Substitutions in a minibinder against Meloidogyne thioredoxin domain-containing protein 17

A glutamate on one helix of the target, thioredoxin domain-containing protein 17 from Meloidogyne, is ringed by an arginine, a tyrosine, a phenylalanine and a histidine from a 94-residue minibinder. All structures and outcomes described here are a model's predictions, plausible but not verified by measurement.

Target sequence: MKQIEVFGHDELNKKISELPKDEVIIIYFVGTKLEETGKSWCSDCVKAEPSIEETLLELKALNVIFLVCNVGNKEEWNNPNNPIKMDDKFGIKCIPTMVVFDIEKGCVGKEKLEKDEDFMDSGNIVSFIVSSTH

Starting binder: NPGVPLVSDEEFERRMARLRRYVGHLPKGSPGALLVLMVAFYKMHADQLTPGQRERLKEEIVRLARENLSGASEEELERHREELFRRIEEWERQ

Co-folded model of the target and the binder:
């Protein structure tokens, strides 16, 4: 998969506007990494890392865009007016969350990965991505 | 391929088990998802496999497709198999 990283709501929307409308896109929403540790401030995001890394390695050859969206630091995410939380076309309430975004329709599919157990097995993430790409 | 370390038979069995686990997570009767997964898996691993291990992987792919697509006709299974190996062979000729 082609990996793209964005920081915050404006970069997310700008990147989506630049992508081909017929592309299949996966958006992975995570807490921004702390400079001190090189890891997300979000402990659930840190716990998901091994399964995400294994999935990205296994699906390297898949012709899908994997967009990592950094939602901000802990204070920015805990703000109820966080612009990513407020944007209904993504429909996310927690992190980490993985969605399939249809660029032409401008919305996400019904299915998403958002529970801690969803990220404990790379097989579940692999299945979500490949089932969502057609 | 020279310069690419080949996996042991033990590591190969772990990779085969991983493929079975991935297919086990797919909804049954999903020929498009199954095709995409199997081609991606083959492309990721094939350069690290002996000719015998590649043959066993191809056999396992056919077996897993019959299991996942158990409601499909023999014609549909053959069409899926033909498209899978067409993509694999095209990639191998790169």
């Amino acid at each position: 998969m082609k990996q793209i990283e964005v920081f915050g709501h404006d970069e997310l929307n700008k990147k989506i506007s630049e992508l081909p409308k017929d592309e299949v896109i996966i958006i992975y929403f995570v807490g921004t990494k702390l400079e001190e540790t090189g890891k997300s401030w979000c402990s659930d995001c840190v716990k998901a890392e091994p399964s995400i890394e294994e999935t990205l390695l296994e699906l390297k050859a898949l012709n899908v865009i994997f967009l990592v969206c950094n939602v901000g630091n802990k204070e920015e995410w805990n703000n109820p007016n966080n612009p990513i939380k407020m944007d209904d076309k993504f429909g996310i309430k927690c992190i980490p969350t993985m969605v399939v975004f249809d660029i032409e329709k401008g919305c996400v599919g019904k299915e998403k990965l958002e529970k801690d157990e969803d990220f404990m097995d790379s097989g579940n993430i692999v299945s979500f991505i490949v089932s969502s790409t057609h | 391929n020279p310069g690419v370390p080949l996996v042991s038979d033990e590591e190969f069995e772990r990779r085969m088990a991983r493929l079975r686990r991935y297919v086990g997570h797919l909804p049954k009767g999903s020929p498009g998802a199954l095709l995409v997964l199997m081609v991606a898996f083959y492309k990721m691993h094939a350069d690290q496999l002996t000719p015998g291990q590649r043959e066993r992987l191809k056999e396992e792919i056919v077996r897993l497709a019959r299991e996942n697509l158990s409601g499909a006709s023999e014609e549909e299974l053959e069409r899926h198999r033909e498209e899978l190996f067409r993509r694999i062979e095209e990639w191998e000729r790169q």

That glutamate is Glu58, and the site also includes a stretch of the target from Asp121 to His134. Each step makes one substitution in the template, meaning the best binder so far.

In the binder's second helix, Val36 rests against the target's Leu62, Val130 and His134. Can you tell me whether valine 36 to tyrosine improves or worsens binding?

Result: It greatly worsens predicted binding. Tyrosine keeps those neighbours and also reaches the target's Val64 and Thr133. The added contacts do not explain the loss, though the ring may be too bulky here.

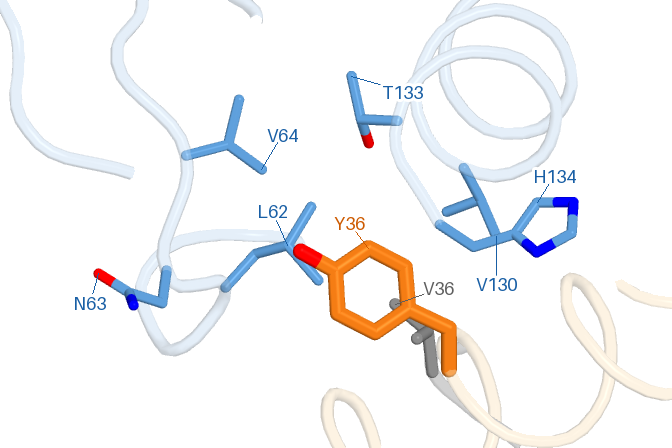
Valine 36 to tyrosine, with the old side chain gray, the new one orange, and target residues including Leu62, Val64, Val130 and His134 blue. Dashes in these pictures mark polar contacts in a single prediction; the description keeps to bonds found in a majority of the models.

Leu26, in the loop after the binder's first helix, lies against the target's Ser127. Tighter or looser binding after leucine 26 to proline?

Result: Much looser, the model predicts. The binder can no longer be placed reliably on the target. Proline restricts the backbone and may distort the loop.

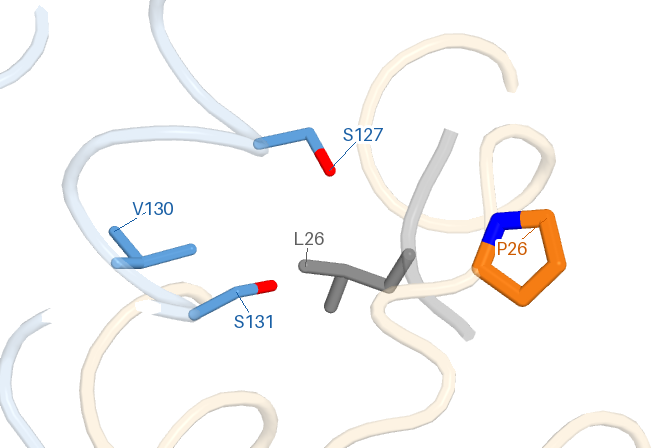
Leucine 26 to proline, overlaid on the template's pose, near target Ser127, Val130 and Ser131.

Asn68, in the binder's third helix, has no lasting contact with the target. What is the expected binding outcome of asparagine 68 to glutamine?

Result: Probably much improved binding, and this variant becomes the template. Gln68 makes no lasting contact either. Elsewhere, binder His25 now hydrogen-bonds to target Asn124 instead of resting against it, and binder Ala33 meets target Ser131. The effect is presumably indirect, by a route the contacts do not reveal.

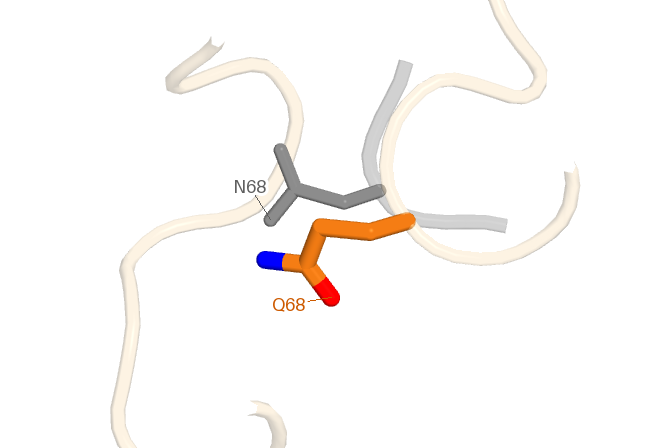
Asparagine 68 to glutamine, with no target residue near enough to draw.

Phe41, in the binder's second helix, leans on the target's Glu58. Does the phenylalanine 41 to tyrosine variant enhance binding?

Result: No, it reduces predicted binding. Tyrosine only grazes Glu58, and binder His45 stops pressing against that residue. The added hydroxyl may be awkward to accommodate.

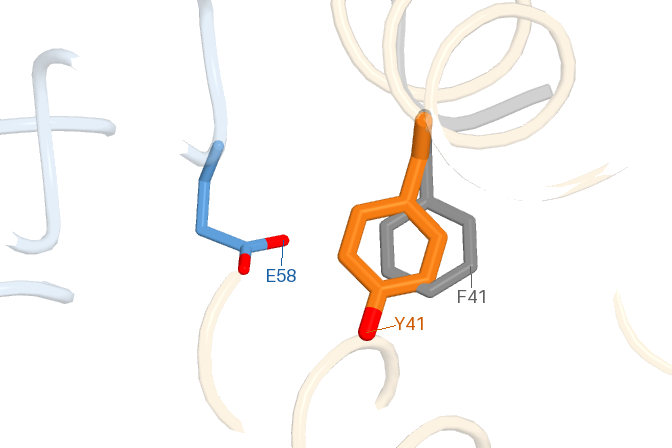
Phenylalanine 41 to tyrosine beside target Glu58.

Leu37, on the same binder helix, touches the target's Val130. Can you tell me whether leucine 37 to isoleucine improves or worsens binding?

Result: It worsens it sharply in the model. Isoleucine touches both Val126 and Val130 of the target, but binder His25 loses its hydrogen bonds with target Asn124 and Ser127, the latter passing to binder Tyr22. Binder Phe41 also leaves Glu58. Branching near the backbone may shift how the helices sit.

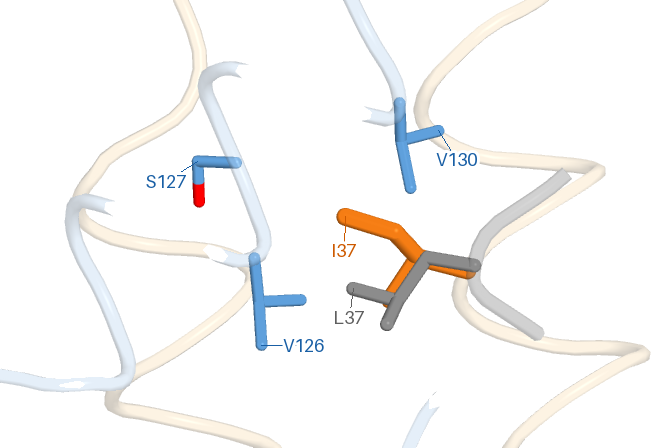
Leucine 37 to isoleucine beside target Val126, Ser127 and Val130.

Ala33, early in the binder's second helix, sits against the target's Val130 and Ser131. Tighter or looser binding after alanine 33 to threonine?

Result: Far looser, by prediction. Threonine keeps both neighbours, while the hydrogen bond from binder His25 to target Asn124 reverts to simple contact. The larger side chain may hold the surfaces apart.

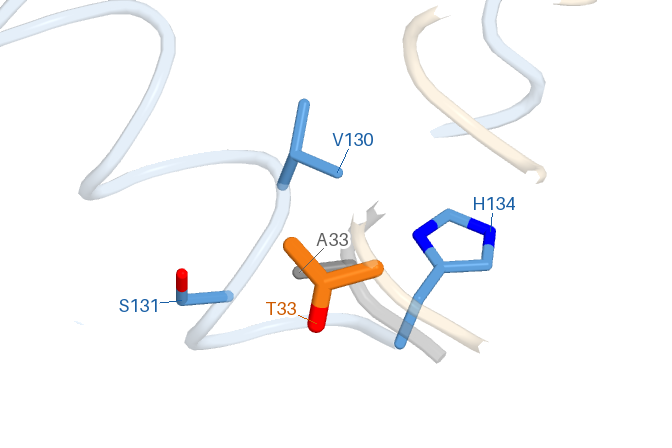
Alanine 33 to threonine beside target Val130, Ser131 and His134.

The template still has Leu37 against the target's Val130. What is the expected binding outcome of leucine 37 to histidine?

Result: Probably much diminished binding. The model finds no dependable arrangement for the complex. A polar ring is likely a poor replacement for leucine opposite a hydrophobic valine.

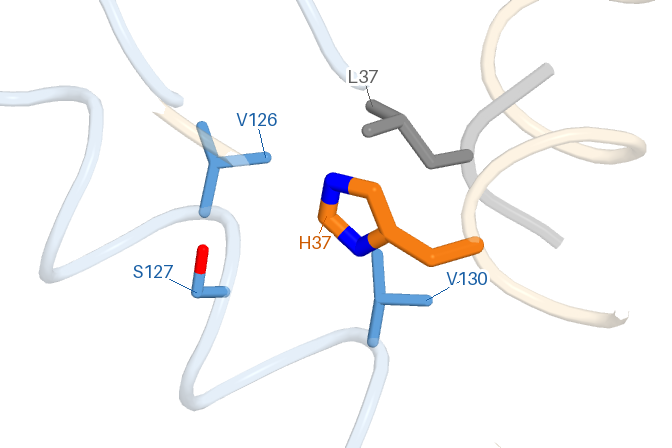
Leucine 37 to histidine with target Val126, Ser127 and Val130.

Met44, late in the binder's second helix, contacts the target's Leu57. Does the methionine 44 to valine variant enhance binding?

Result: Yes, it enhances predicted binding, and Val44 joins Gln68 in the template. Valine meets the target's Lys60 instead. Binder Arg18 now lies along Glu58, while binder Phe41 and His45 no longer press on it. A compact nonpolar side chain may let this end of the helix settle better.

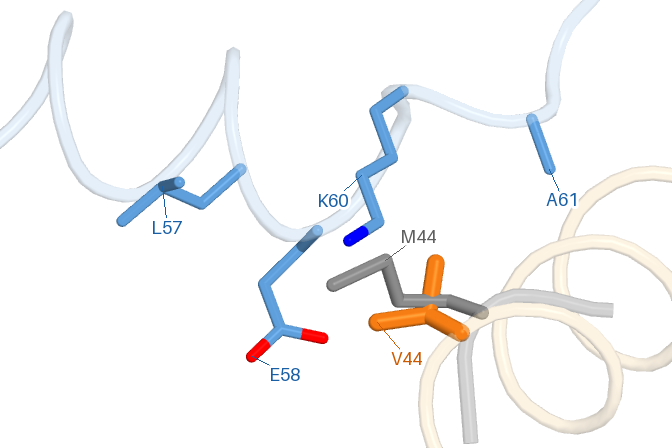
Methionine 44 to valine beside target Leu57, Glu58, Lys60 and Ala61.

Back in the binder's loop, Leu26 touches the target's Ser127. Can you tell me whether leucine 26 to glutamine improves or worsens binding?

Result: It worsens computed binding considerably. Glutamine stays against Ser127 and adds a hydrogen bond to it, while binder Val44 takes over from Arg18 in resting against Glu58. The new bond apparently cannot make up for losing leucine's hydrophobic bulk.

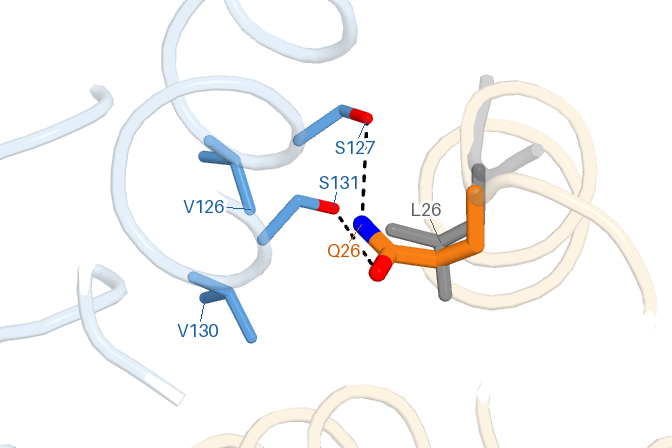
Leucine 26 to glutamine beside target Val126, Ser127, Val130 and Ser131.

The next step replaces the same leucine, again opposite the target's Ser127. Tighter or looser binding after leucine 26 to threonine?

Result: Much looser in the model. Threonine hardly reaches Ser127, and binder Arg18 no longer lies along Glu58. Together with proline and glutamine, this suggests that the loop needs both leucine's size and its nonpolar character.

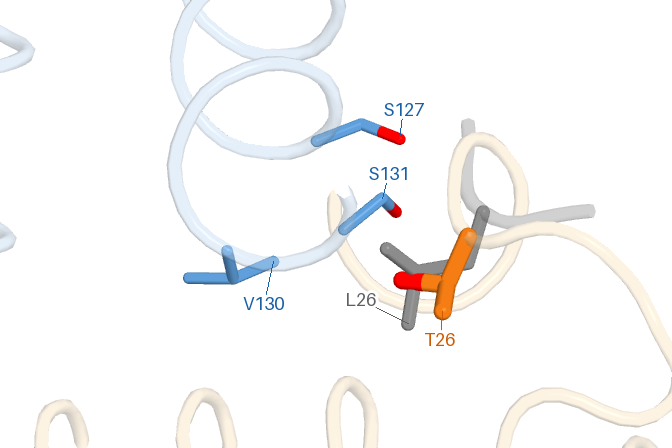
Leucine 26 to threonine near target Ser127, Val130 and Ser131.

The binder's Val44 rests on the target's Lys60. What is the expected binding outcome of valine 44 to aspartate?

Result: Probably diminished binding. Aspartate touches target Lys60 and Ala61 and hydrogen-bonds to the Ala61 backbone. However, binder His45 loses its hydrogen bond to Glu58, and the bond to target Ser122 passes from binder Arg21 to Tyr22. Another negative charge near Glu58 may be unfavorable.

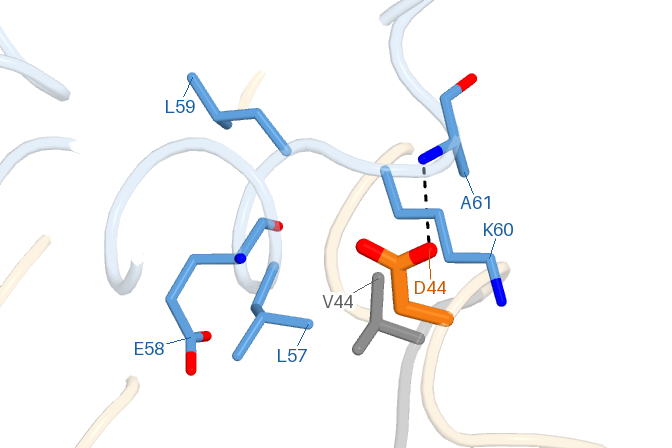
Valine 44 to aspartate beside target residues Leu57 through Ala61.

Tyr22, in the binder's first helix, hydrogen-bonds to the target's Glu54 and lies against its Glu58, Gly123 and Val126. Does the tyrosine 22 to lysine variant enhance binding?

Result: No, it is predicted to reduce binding greatly, and the binder's placement becomes uncertain. Although lysine complements the nearby acids in charge, its flexible chain probably cannot replace a broad ring spanning both parts of the site.

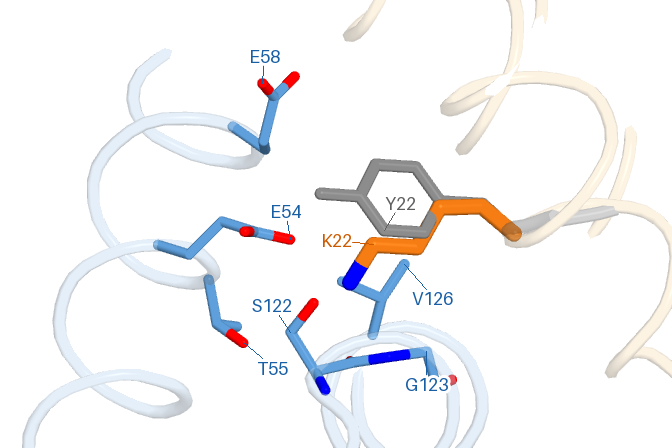
Tyrosine 22 to lysine, overlaid on the template's pose, with target residues including Glu54, Glu58, Gly123 and Val126.

A turn further along, binder His25 hydrogen-bonds to the target's Asp121 and Asn124, touches Asp121 and Gly123, and makes a backbone hydrogen bond to Ser127. Can you tell me whether histidine 25 to serine improves or worsens binding?

Result: It severely worsens predicted binding. Of those contacts, only the backbone bond survives. Target Glu54 also trades binder Arg21 and Tyr22 for a salt bridge with Arg18. Serine seems too short to reach histidine's partners.

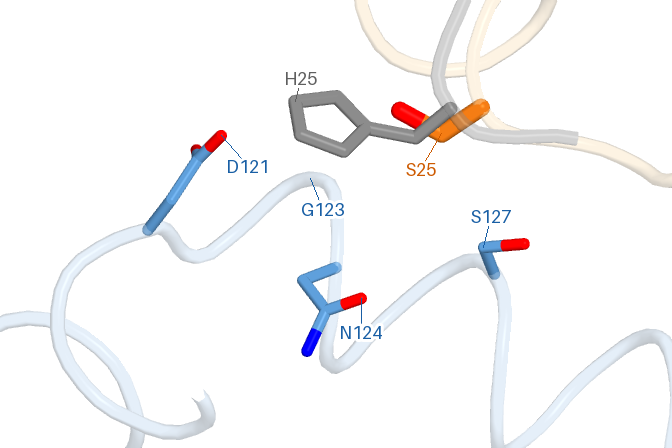
Histidine 25 to serine with target Asp121, Gly123, Asn124 and Ser127.

Arg21, also in the binder's first helix, forms salt bridges with the target's Glu54 and Asp121 and a hydrogen bond with its Ser122. Tighter or looser binding after arginine 21 to isoleucine?

Result: Far looser, as modelled. Isoleucine keeps no consistent hold on the target. Binder Arg18 pairs with Glu54 and stops lying along Glu58, and binder Tyr22 loses its bond to Glu54. This acidic patch likely needs a long, positively charged partner.

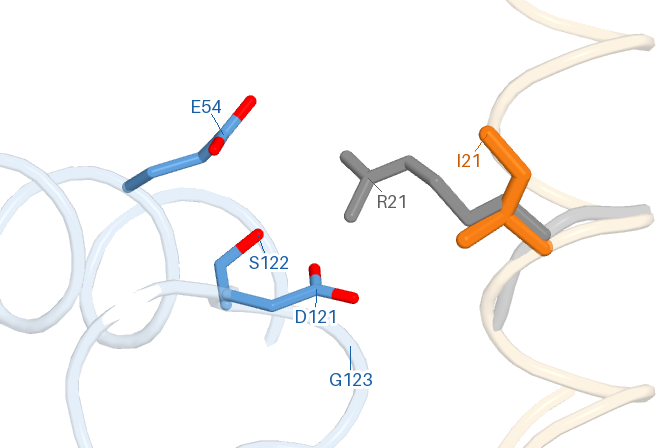
Arginine 21 to isoleucine with target Glu54, Asp121, Ser122 and Gly123.

The binder's Ala33 still meets the target's Val130 and Ser131. What is the expected binding outcome of alanine 33 to lysine?

Result: Probably greatly diminished binding. Lysine keeps Ser131 but loses Val130. As with threonine, the likely difficulty is a lack of room for more than a methyl group.

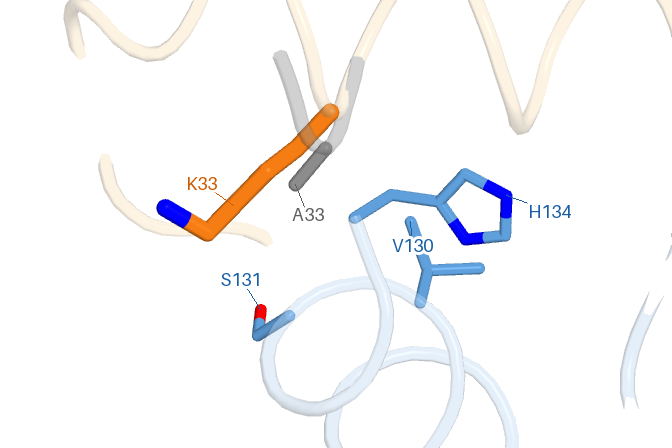
Alanine 33 to lysine near target Val130, Ser131 and His134.

Ala40, in the binder's second helix, only brushes the target's Glu58, Leu59 and Ala61. Does the alanine 40 to valine variant enhance binding?

Result: No, predicted binding is essentially unaltered, and the template keeps alanine. Valine fits against the target's Leu59, Ala61 and Leu62. The extra contact may be offset by valine's weaker tendency to form helices.

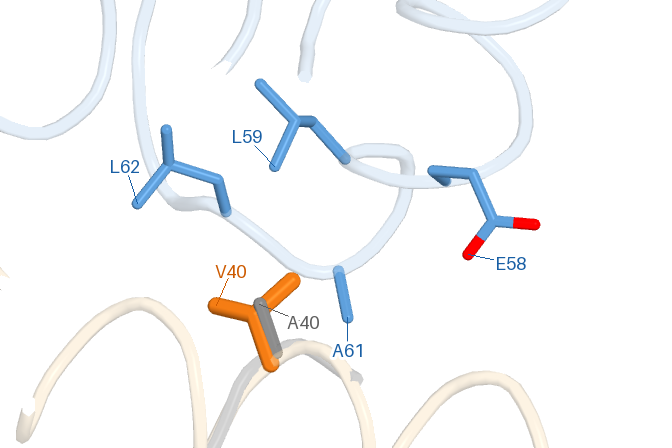
Alanine 40 to valine beside target Glu58, Leu59, Ala61 and Leu62.

The best design overall carries asparagine 68 to glutamine and methionine 44 to valine. It is predicted to bind far better than the starting binder, and its interface is modelled with confidence.

Final binder: NPGVPLVSDEEFERRMARLRRYVGHLPKGSPGALLVLMVAFYKVHADQLTPGQRERLKEEIVRLAREQLSGASEEELERHREELFRRIEEWERQ

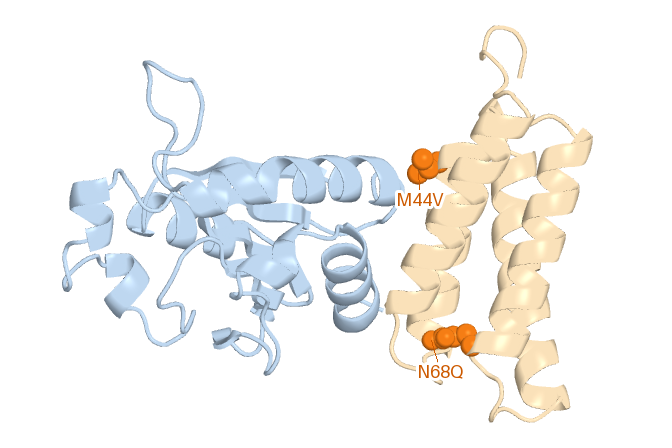
The final complex, with the target pale blue, the binder pale orange and the side chains that differ from the start as orange spheres.

Against this target, the predictions favor a first helix whose large side chains answer an acidic surface. Binder Arg21 bridges target Glu54 and Asp121, binder Tyr22 lays its ring across target Glu58, Gly123 and Val126, and binder His25 bonds to target Asp121 and Asn124. The binder's Arg18 and His45 engage Glu58, though neither is varied here.

Around the target's Ser127 and Val130, the predictions favor closely fitted nonpolar residues on the binder: leucine at 26 and 37, alanine at 33 and valine at 36. They also prefer valine to methionine or aspartate at 44, accept alanine or valine at 40, and favor glutamine at 68, away from the interface. They argue against extra bulk at 33 or 36, proline at 26, polar replacements for either leucine, isoleucine at 37 and tyrosine at 41. An added contact or hydrogen bond is not enough on its own to improve predicted binding.